# Shaping a minibinder against a DUF6686 family protein

The starting design was an 87-residue helical minibinder set against a largely helical surface of its target, a DUF6686 family protein from Cytophagales. All structures and outcomes here are computational predictions, with no experiment behind them.

Target sequence: MSNSLQLIEQNDFAYSAQCQKTSHLQMSFGNVSLMMTPKEFSLLKKHVQDTLINIKDIRCPHCRDIFIKTSVTNMSFLFSYDELCHMHDIMVNTLTMLEVQSILDKKE

Starting binder: SAEERAEEVVREVKEKYPSLSKSEKIEAFRIAFLRTFPREAREALEEIFELVEKDPDAALAKLEELQKENPGYRRHLALFKAFVRSN

Predicted structure:
Amino acid sequence: MSNSLQLIEQNDFAYSAQCQKTSHLQMSFGNVSLMMTPKEFSLLKKHVQDTLINIKDIRCPHCRDIFIKTSVTNMSFLFSYDELCHMHDIMVNTLTMLEVQSILDKKE
Amino acid sequence: SAEERAEEVVREVKEKYPSLSKSEKIEAFRIAFLRTFPREAREALEEIFELVEKDPDAALAKLEELQKENPGYRRHLALFKAFVRSN
């Protein structure tokens, strides 16, 4: 089970991994672990990206005051600006690397 | 920093496929970036990719113009800058 997950990216806040058998993506931060299809991961990344783009004034970048809604009714994640930036960075790098590797695997 | 991590990511991918040509790796990065970037940036990104091998400095200049026109995309562009500089 654990040997089927391949670590892809990590930083001080979060990490990402992929299950080689199902291609599902895991993203973990704090005491949270999300297992998502690649499509769900891409949608969450876009949501995070749109949230960051709309933040115009960063008065307290370490204060947890940014809500990211989940698919579960009445549940949201609460991030600081810095944490959300780290999360976005992991997600962008993960998706880009997976796309590059998918393309290169086909040419090999 | 975000720039340092982006450079590391590009290097790791290039090292995983040593038998593939520079052009094949550039094409893979081109496709991947076009799929992950917003639609409105697509034409500018394609122009930059046509310059990456021939004139990397011109490619970087156009990328910096894109960044100035789209300041909300600054983080998305760090990986792209690292890719352009690595060629």

The binder's second helix lay along the target from Thr96 to Lys107, covering greasy residues such as Val100, Ile103 and Leu104. Binder Tyr17 and Leu20, in the preceding loop, sat around Leu104. The first helix touched target Glu9 and Met97, and the fifth reached Cys85, Asp89 and Thr96. Each design below was compared with the best one so far, called the parent.

## 1. p.Tyr17Gln

This design was expected to be a much weaker binder than the parent. Tyrosine had rested against target Leu104, Asp105 and Glu108, hydrogen bonding to Asp105 and the Gln101 backbone. Glutamine kept only the Leu104 contact, suggesting that a flexible amide covered this patch poorly.

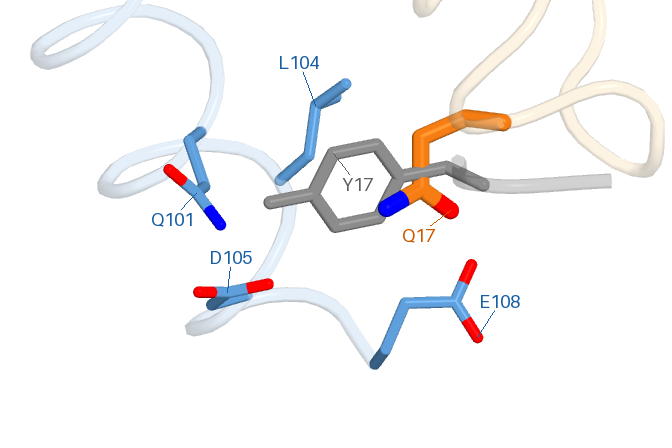
Close-up of p.Tyr17Gln, with the old side chain in gray, the new one in orange and target Gln101, Leu104, Asp105 and Glu108 in blue. The close-ups each come from a single predicted structure, whose polar contacts are dashed; the discussion ignores those that don't recur across predictions.

## 2. p.Tyr17Trp

With tryptophan in the same loop position, a far weaker binder was expected. The variant could not be placed reliably on the target, so there were no trustworthy contacts to explain the drop.

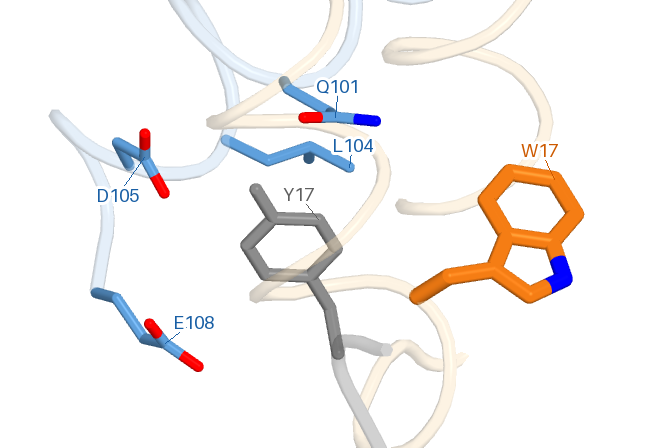
The p.Tyr17Trp variant laid onto the parent's pose, beside target Gln101, Leu104, Asp105 and Glu108.

## 3. p.Arg75Asn

This mutation in the fifth helix left predicted binding about the same. Arginine had leaned on target Cys85 and Asp89, while asparagine touched only Asp89. The long, positive side chain apparently added little, despite its acidic neighbor.

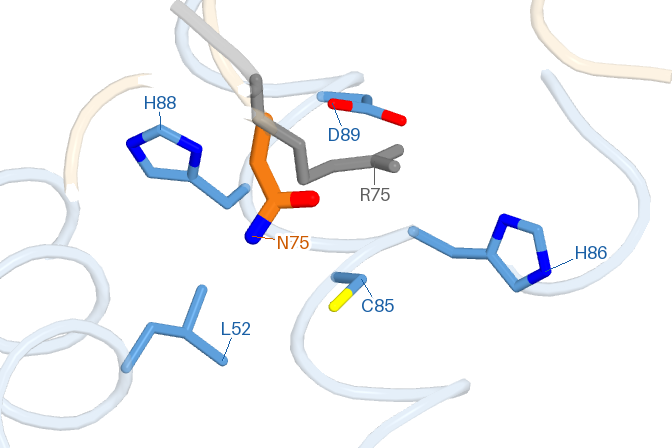
Position 75 in p.Arg75Asn, with target Leu52, Cys85, His86, His88 and Asp89.

## 4. p.Tyr17His

The histidine variant was expected to bind about as well as the parent. Its ring still met target Leu104, Asp105 and Glu108, and a hydrogen bond to Glu108 replaced the two that tyrosine had made. Keeping that coverage may have been what separated it from glutamine.

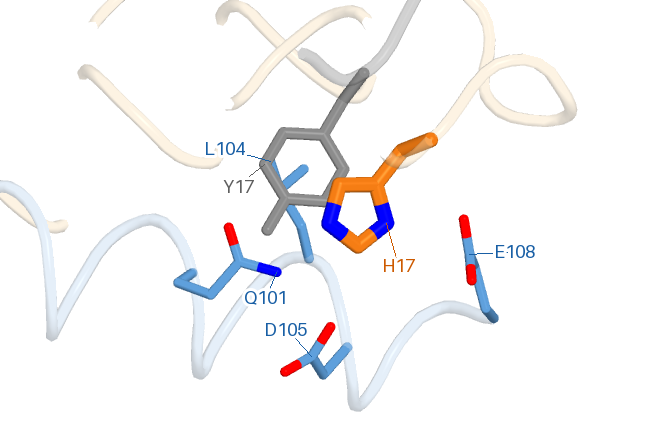
The p.Tyr17His mutation among target Gln101, Leu104, Asp105 and Glu108.

## 5. p.Arg75Ser

Serine gave what was expected to be a much stronger binder. It gave up arginine's contact with target Cys85 but nestled against His88, Asp89 and Val92, hydrogen bonding to His88 and to both the side chain and backbone of Asp89. Nearby, binder Arg74 gained a salt bridge to Asp89, and binder His76 a hydrogen bond to target Lys45.

A very small polar residue probably let this region settle against the target in a way that neither arginine nor asparagine allowed. This design became the parent.

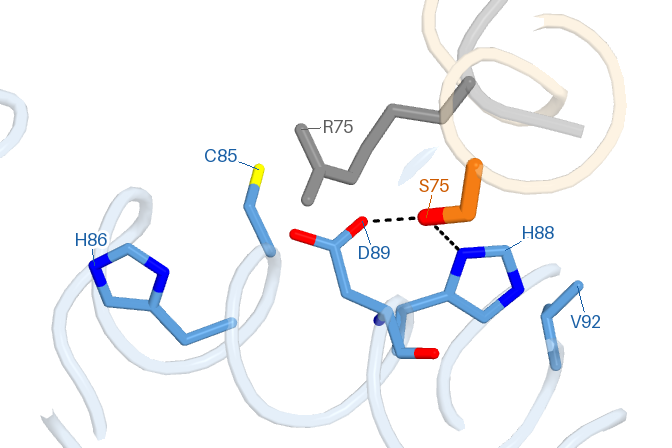
Close-up of p.Arg75Ser with target Cys85, His86, His88, Asp89 and Val92.

## 6. p.Gly72Leu

This design was expected to be a far stronger binder than its Ser75 parent. Glycine, in the loop before the fifth helix, had only grazed target Gln49, Ile53 and His88. Leucine reached Leu52 and made a backbone hydrogen bond to His88, while binder Tyr73 gained a hydrogen bond to Gln49.

Burying a hydrophobic side chain against Leu52 plausibly anchored the loop, outweighing the loss of binder Val13's contacts with target Met97 and Val100. The new parent carried both Leu72 and Ser75.

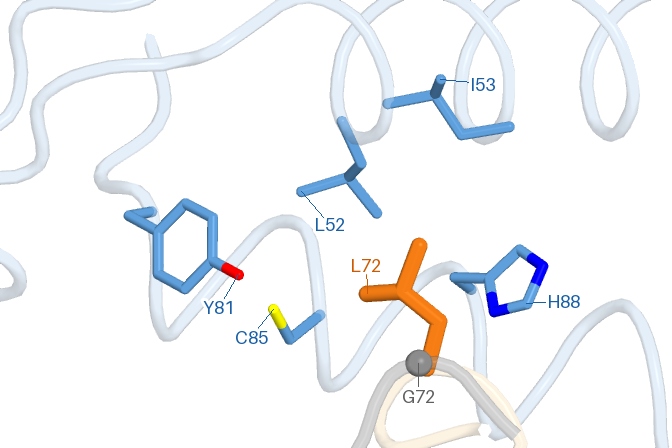
The p.Gly72Leu mutation, with the old binder laid onto the new pose, beside target Leu52, Ile53, Tyr81, Cys85 and His88.

## 7. p.Arg35His

Little change in binding was expected from this mutation in the second helix. Arginine's salt bridge to target Glu99 became a hydrogen bond from histidine, which still lay against the glutamate. A full positive charge seemed dispensable.

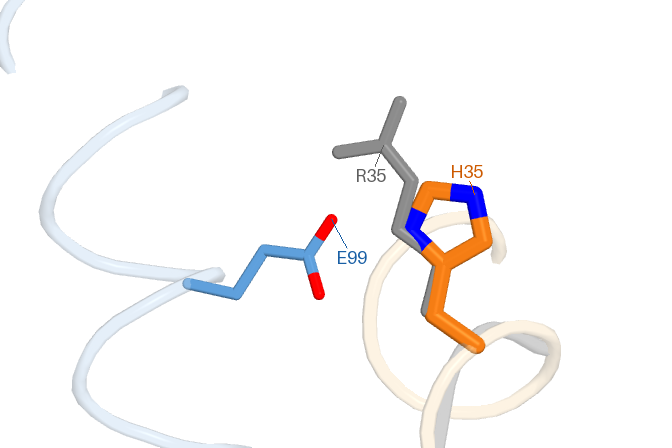
The p.Arg35His mutation opposite target Glu99.

## 8. p.Leu20Ile

Predicted binding held roughly steady. In this parent, the loop leucine touched target Leu104, Lys107 and Glu108. Isoleucine, equally greasy but branched nearer the backbone, lost only Lys107, at no evident cost.

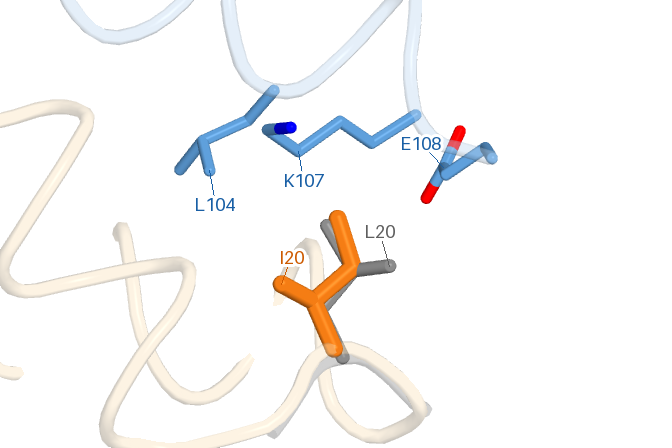
Close-up of p.Leu20Ile with target Leu104, Lys107 and Glu108.

## 9. p.Ala28Tyr

A much weaker binder was expected here. Tyrosine touched target Ile103 and Leu104 just as alanine had, but binder Tyr17 lost its hydrogen bond to the Gln101 backbone and its packing against Asp105. Binder Arg5 also slipped off target Gln10. The ring was probably too bulky for this snug spot on the second helix and disturbed the fit around it.

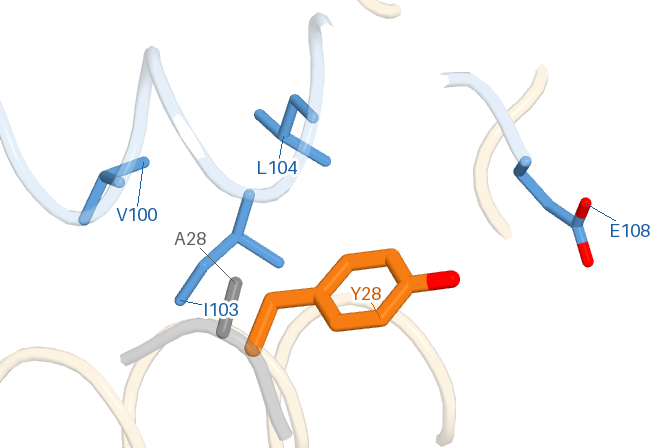
The p.Ala28Tyr mutation facing target Val100, Ile103, Leu104 and Glu108.

## 10. p.Leu72Glu

The glutamate design was expected to be a far weaker binder than the parent. It kept the backbone hydrogen bond to target His88, but left Leu52 to lie against Cys85 and His88. Binder Ser75, which in the parent bonded to target Asn93, switched to Asp89, and two hydrophobic contacts from the second helix disappeared.

Glutamate and glycine both missed Leu52 and both fared much worse than leucine, pointing to that nonpolar contact as the valuable one.

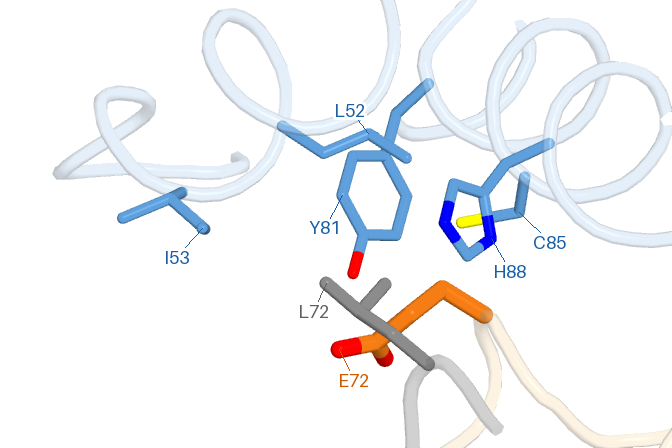
Position 72 in p.Leu72Glu, with target Leu52, Ile53, Tyr81, Cys85 and His88.

## 11. p.Tyr73His

This loop mutation was expected to make a comparable binder. Histidine stayed against target His88 but gave up tyrosine's contact with Val92 and its hydrogen bond to Gln49. That bond had arrived along with Leu72, so it was probably not the main source of the earlier gain.

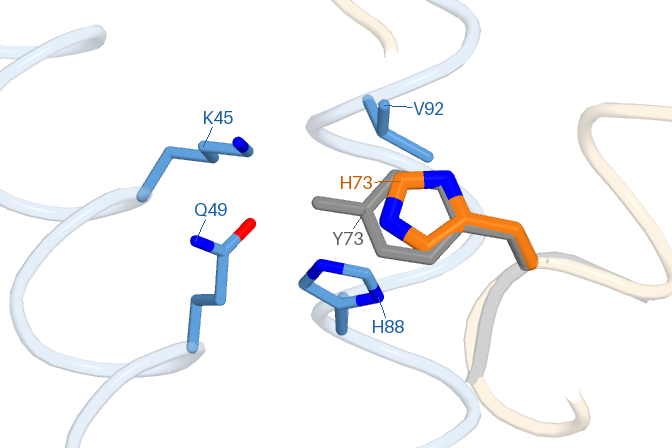
The p.Tyr73His mutation near target Lys45, Gln49, His88 and Val92.

## 12. p.Arg35Asn

Asparagine brought no clear shift in predicted binding. Though short and neutral, it still touched target Glu99 and offered a hydrogen bond in place of the salt bridge, much as histidine had.

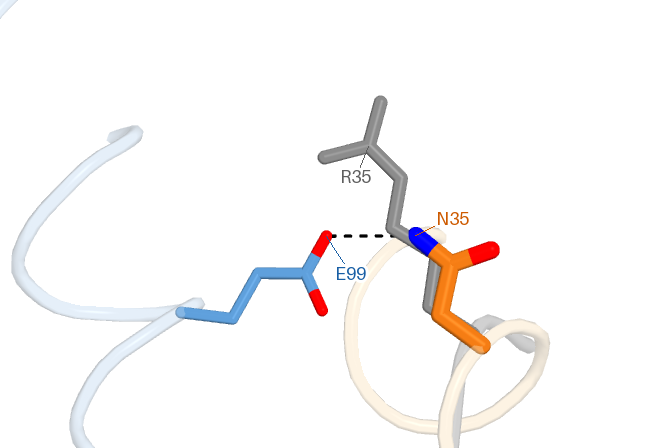
Close-up of p.Arg35Asn and target Glu99.

## 13. p.Glu24Tyr

The result was expected to be neither a stronger nor a weaker binder. Glutamate, early in the second helix, had touched only target Lys107. Tyrosine kept that contact, spread onto Ile103 and Leu104, and hydrogen bonded to the Ile103 backbone. The contacts did not explain why this broader footprint earned nothing.

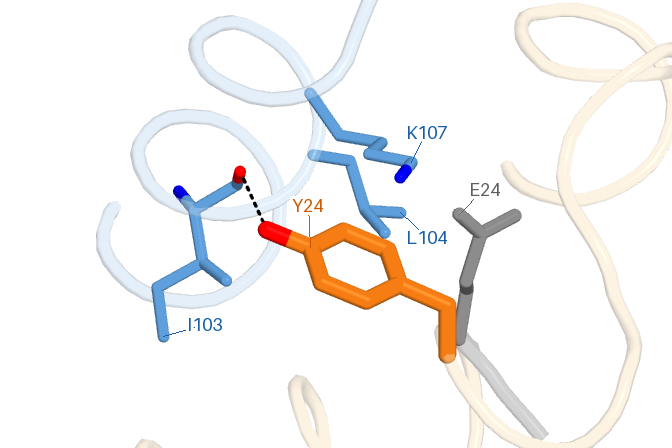
The p.Glu24Tyr mutation alongside target Ile103, Leu104 and Lys107.

## 14. p.Arg35Lys

Expected binding stayed level with the parent's. Lysine preserved both the packing and the salt bridge with target Glu99, though binder His76 stopped packing against target Thr96. Charged and neutral hydrogen bond donors thus appeared interchangeable at position 35.

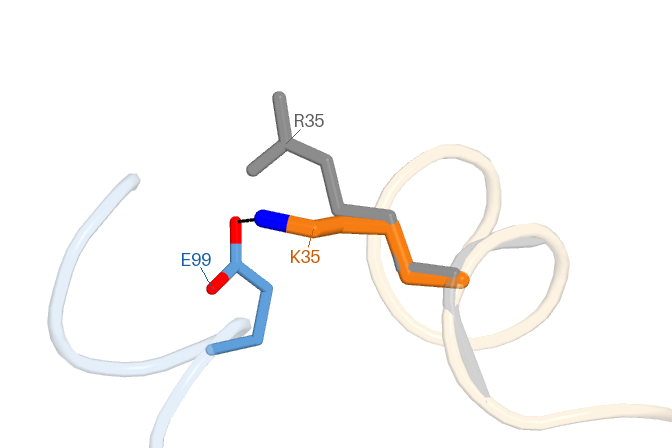
The p.Arg35Lys mutation next to target Glu99.

## 15. p.Tyr17Trp

On the parent carrying Leu72 and Ser75, tryptophan was expected to give a binder of similar strength. It covered target Gln101, Leu104, Asp105 and Glu108 and kept a hydrogen bond to Asp105, while the one to the Gln101 backbone was lost.

The same mutation had fared far worse in design 2. Perhaps the improved grip at the other end of the interface now made the larger ring tolerable.

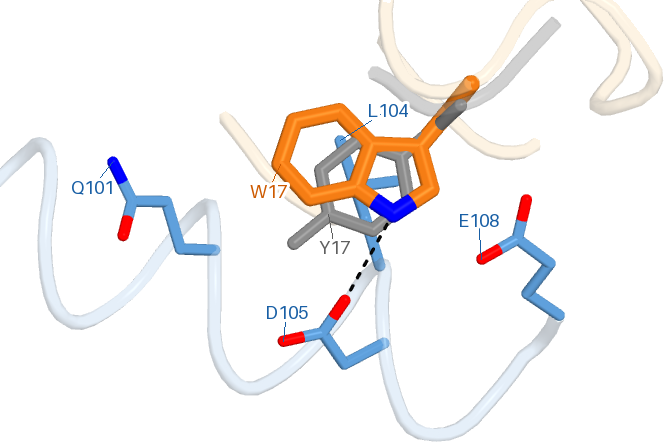
Close-up of p.Tyr17Trp with target Gln101, Leu104, Asp105 and Glu108.

## 16. p.Leu20Met

Methionine made little difference to predicted binding. It matched leucine's contacts with target Leu104, Lys107 and Glu108, although binder Lys25 drew away from Leu104. Together with isoleucine, it suggested that the exact shape of this hydrophobic residue mattered little.

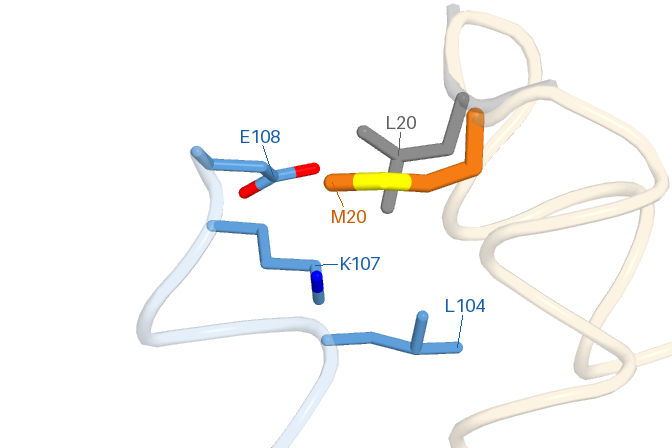
The p.Leu20Met mutation beside target Leu104, Lys107 and Glu108.

## 17. p.Phe29Asp

This variant was expected to be a much weaker binder. Phenylalanine, on the second helix, had packed against target Met97 and Val100, whereas aspartate merely brushed Thr96 and Val100. Binder Phe33 lost its contact with target Thr96, and binder Thr36 lost its Leu95 contact and its hydrogen bond to Thr96. A short, charged side chain likely left the greasy patch poorly covered and loosened the helix's hold.

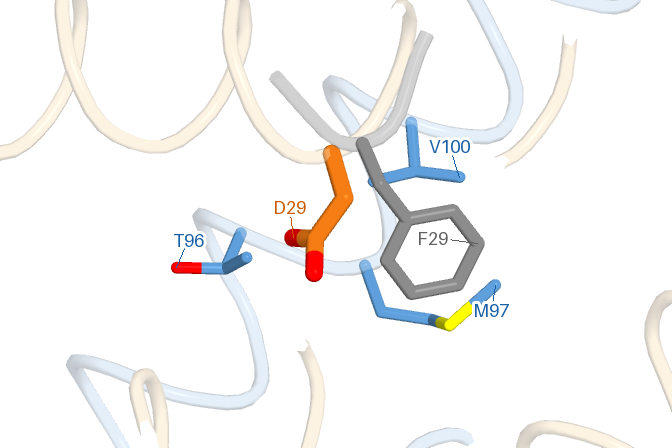
Position 29 in p.Phe29Asp, with target Thr96, Met97 and Val100.

## 18. p.Phe29Tyr

Tyrosine was expected to bind much as the parent did. Its ring retained the contacts with target Met97 and Val100, supporting the idea that this site needed a broad nonpolar face. Binder Val13 regained target Met97 and binder Lys16 hydrogen bonded to target Gln101, without a clear benefit.

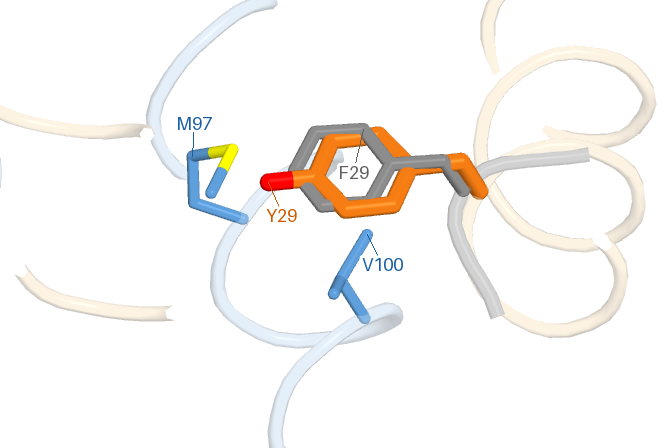
Close-up of p.Phe29Tyr with target Met97 and Val100.

## What this target wants

The best design overall was design 6, carrying p.Gly72Leu + p.Arg75Ser. It was expected to be a far stronger binder than the starting design, and its interface was predicted with confidence.

Final binder: SAEERAEEVVREVKEKYPSLSKSEKIEAFRIAFLRTFPREAREALEEIFELVEKDPDAALAKLEELQKENPLYRSHLALFKAFVRSN

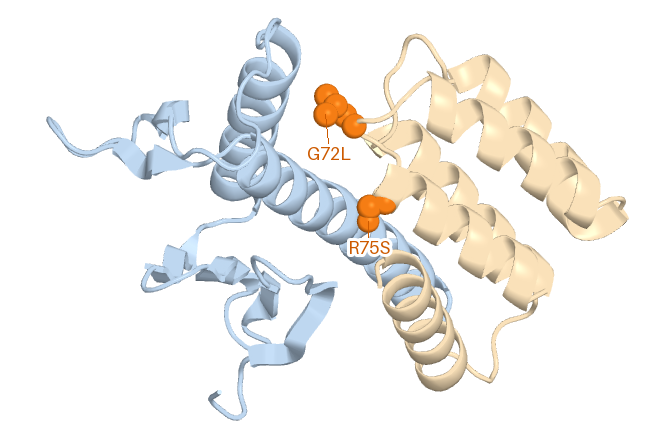
The whole final complex, with the target in pale blue, the binder in pale orange and the side chains that differ from the start as orange spheres.

The predictions favored a binder that held two regions of the target. At one, they favored hydrophobic leucine at binder position 72, reaching target Leu52, and a small polar serine at 75, close to target Asp89 and Asn93.

Along the target's stretch from Met97 to Glu108, they favored an aromatic ring at binder position 29 over Met97 and Val100, and a small residue at 28 against Ile103 and Leu104. Position 17 suited a ring able to hydrogen bond: tyrosine or histidine, with tryptophan tolerated only in the improved parent. There was more freedom at binder positions 20, 24, 35 and 73, where every replacement tried was roughly neutral.

The choices to avoid, according to the predictions, were glycine or glutamate at binder position 72, arginine or asparagine at 75, aspartate at 29, glutamine at 17 and a bulky ring at 28.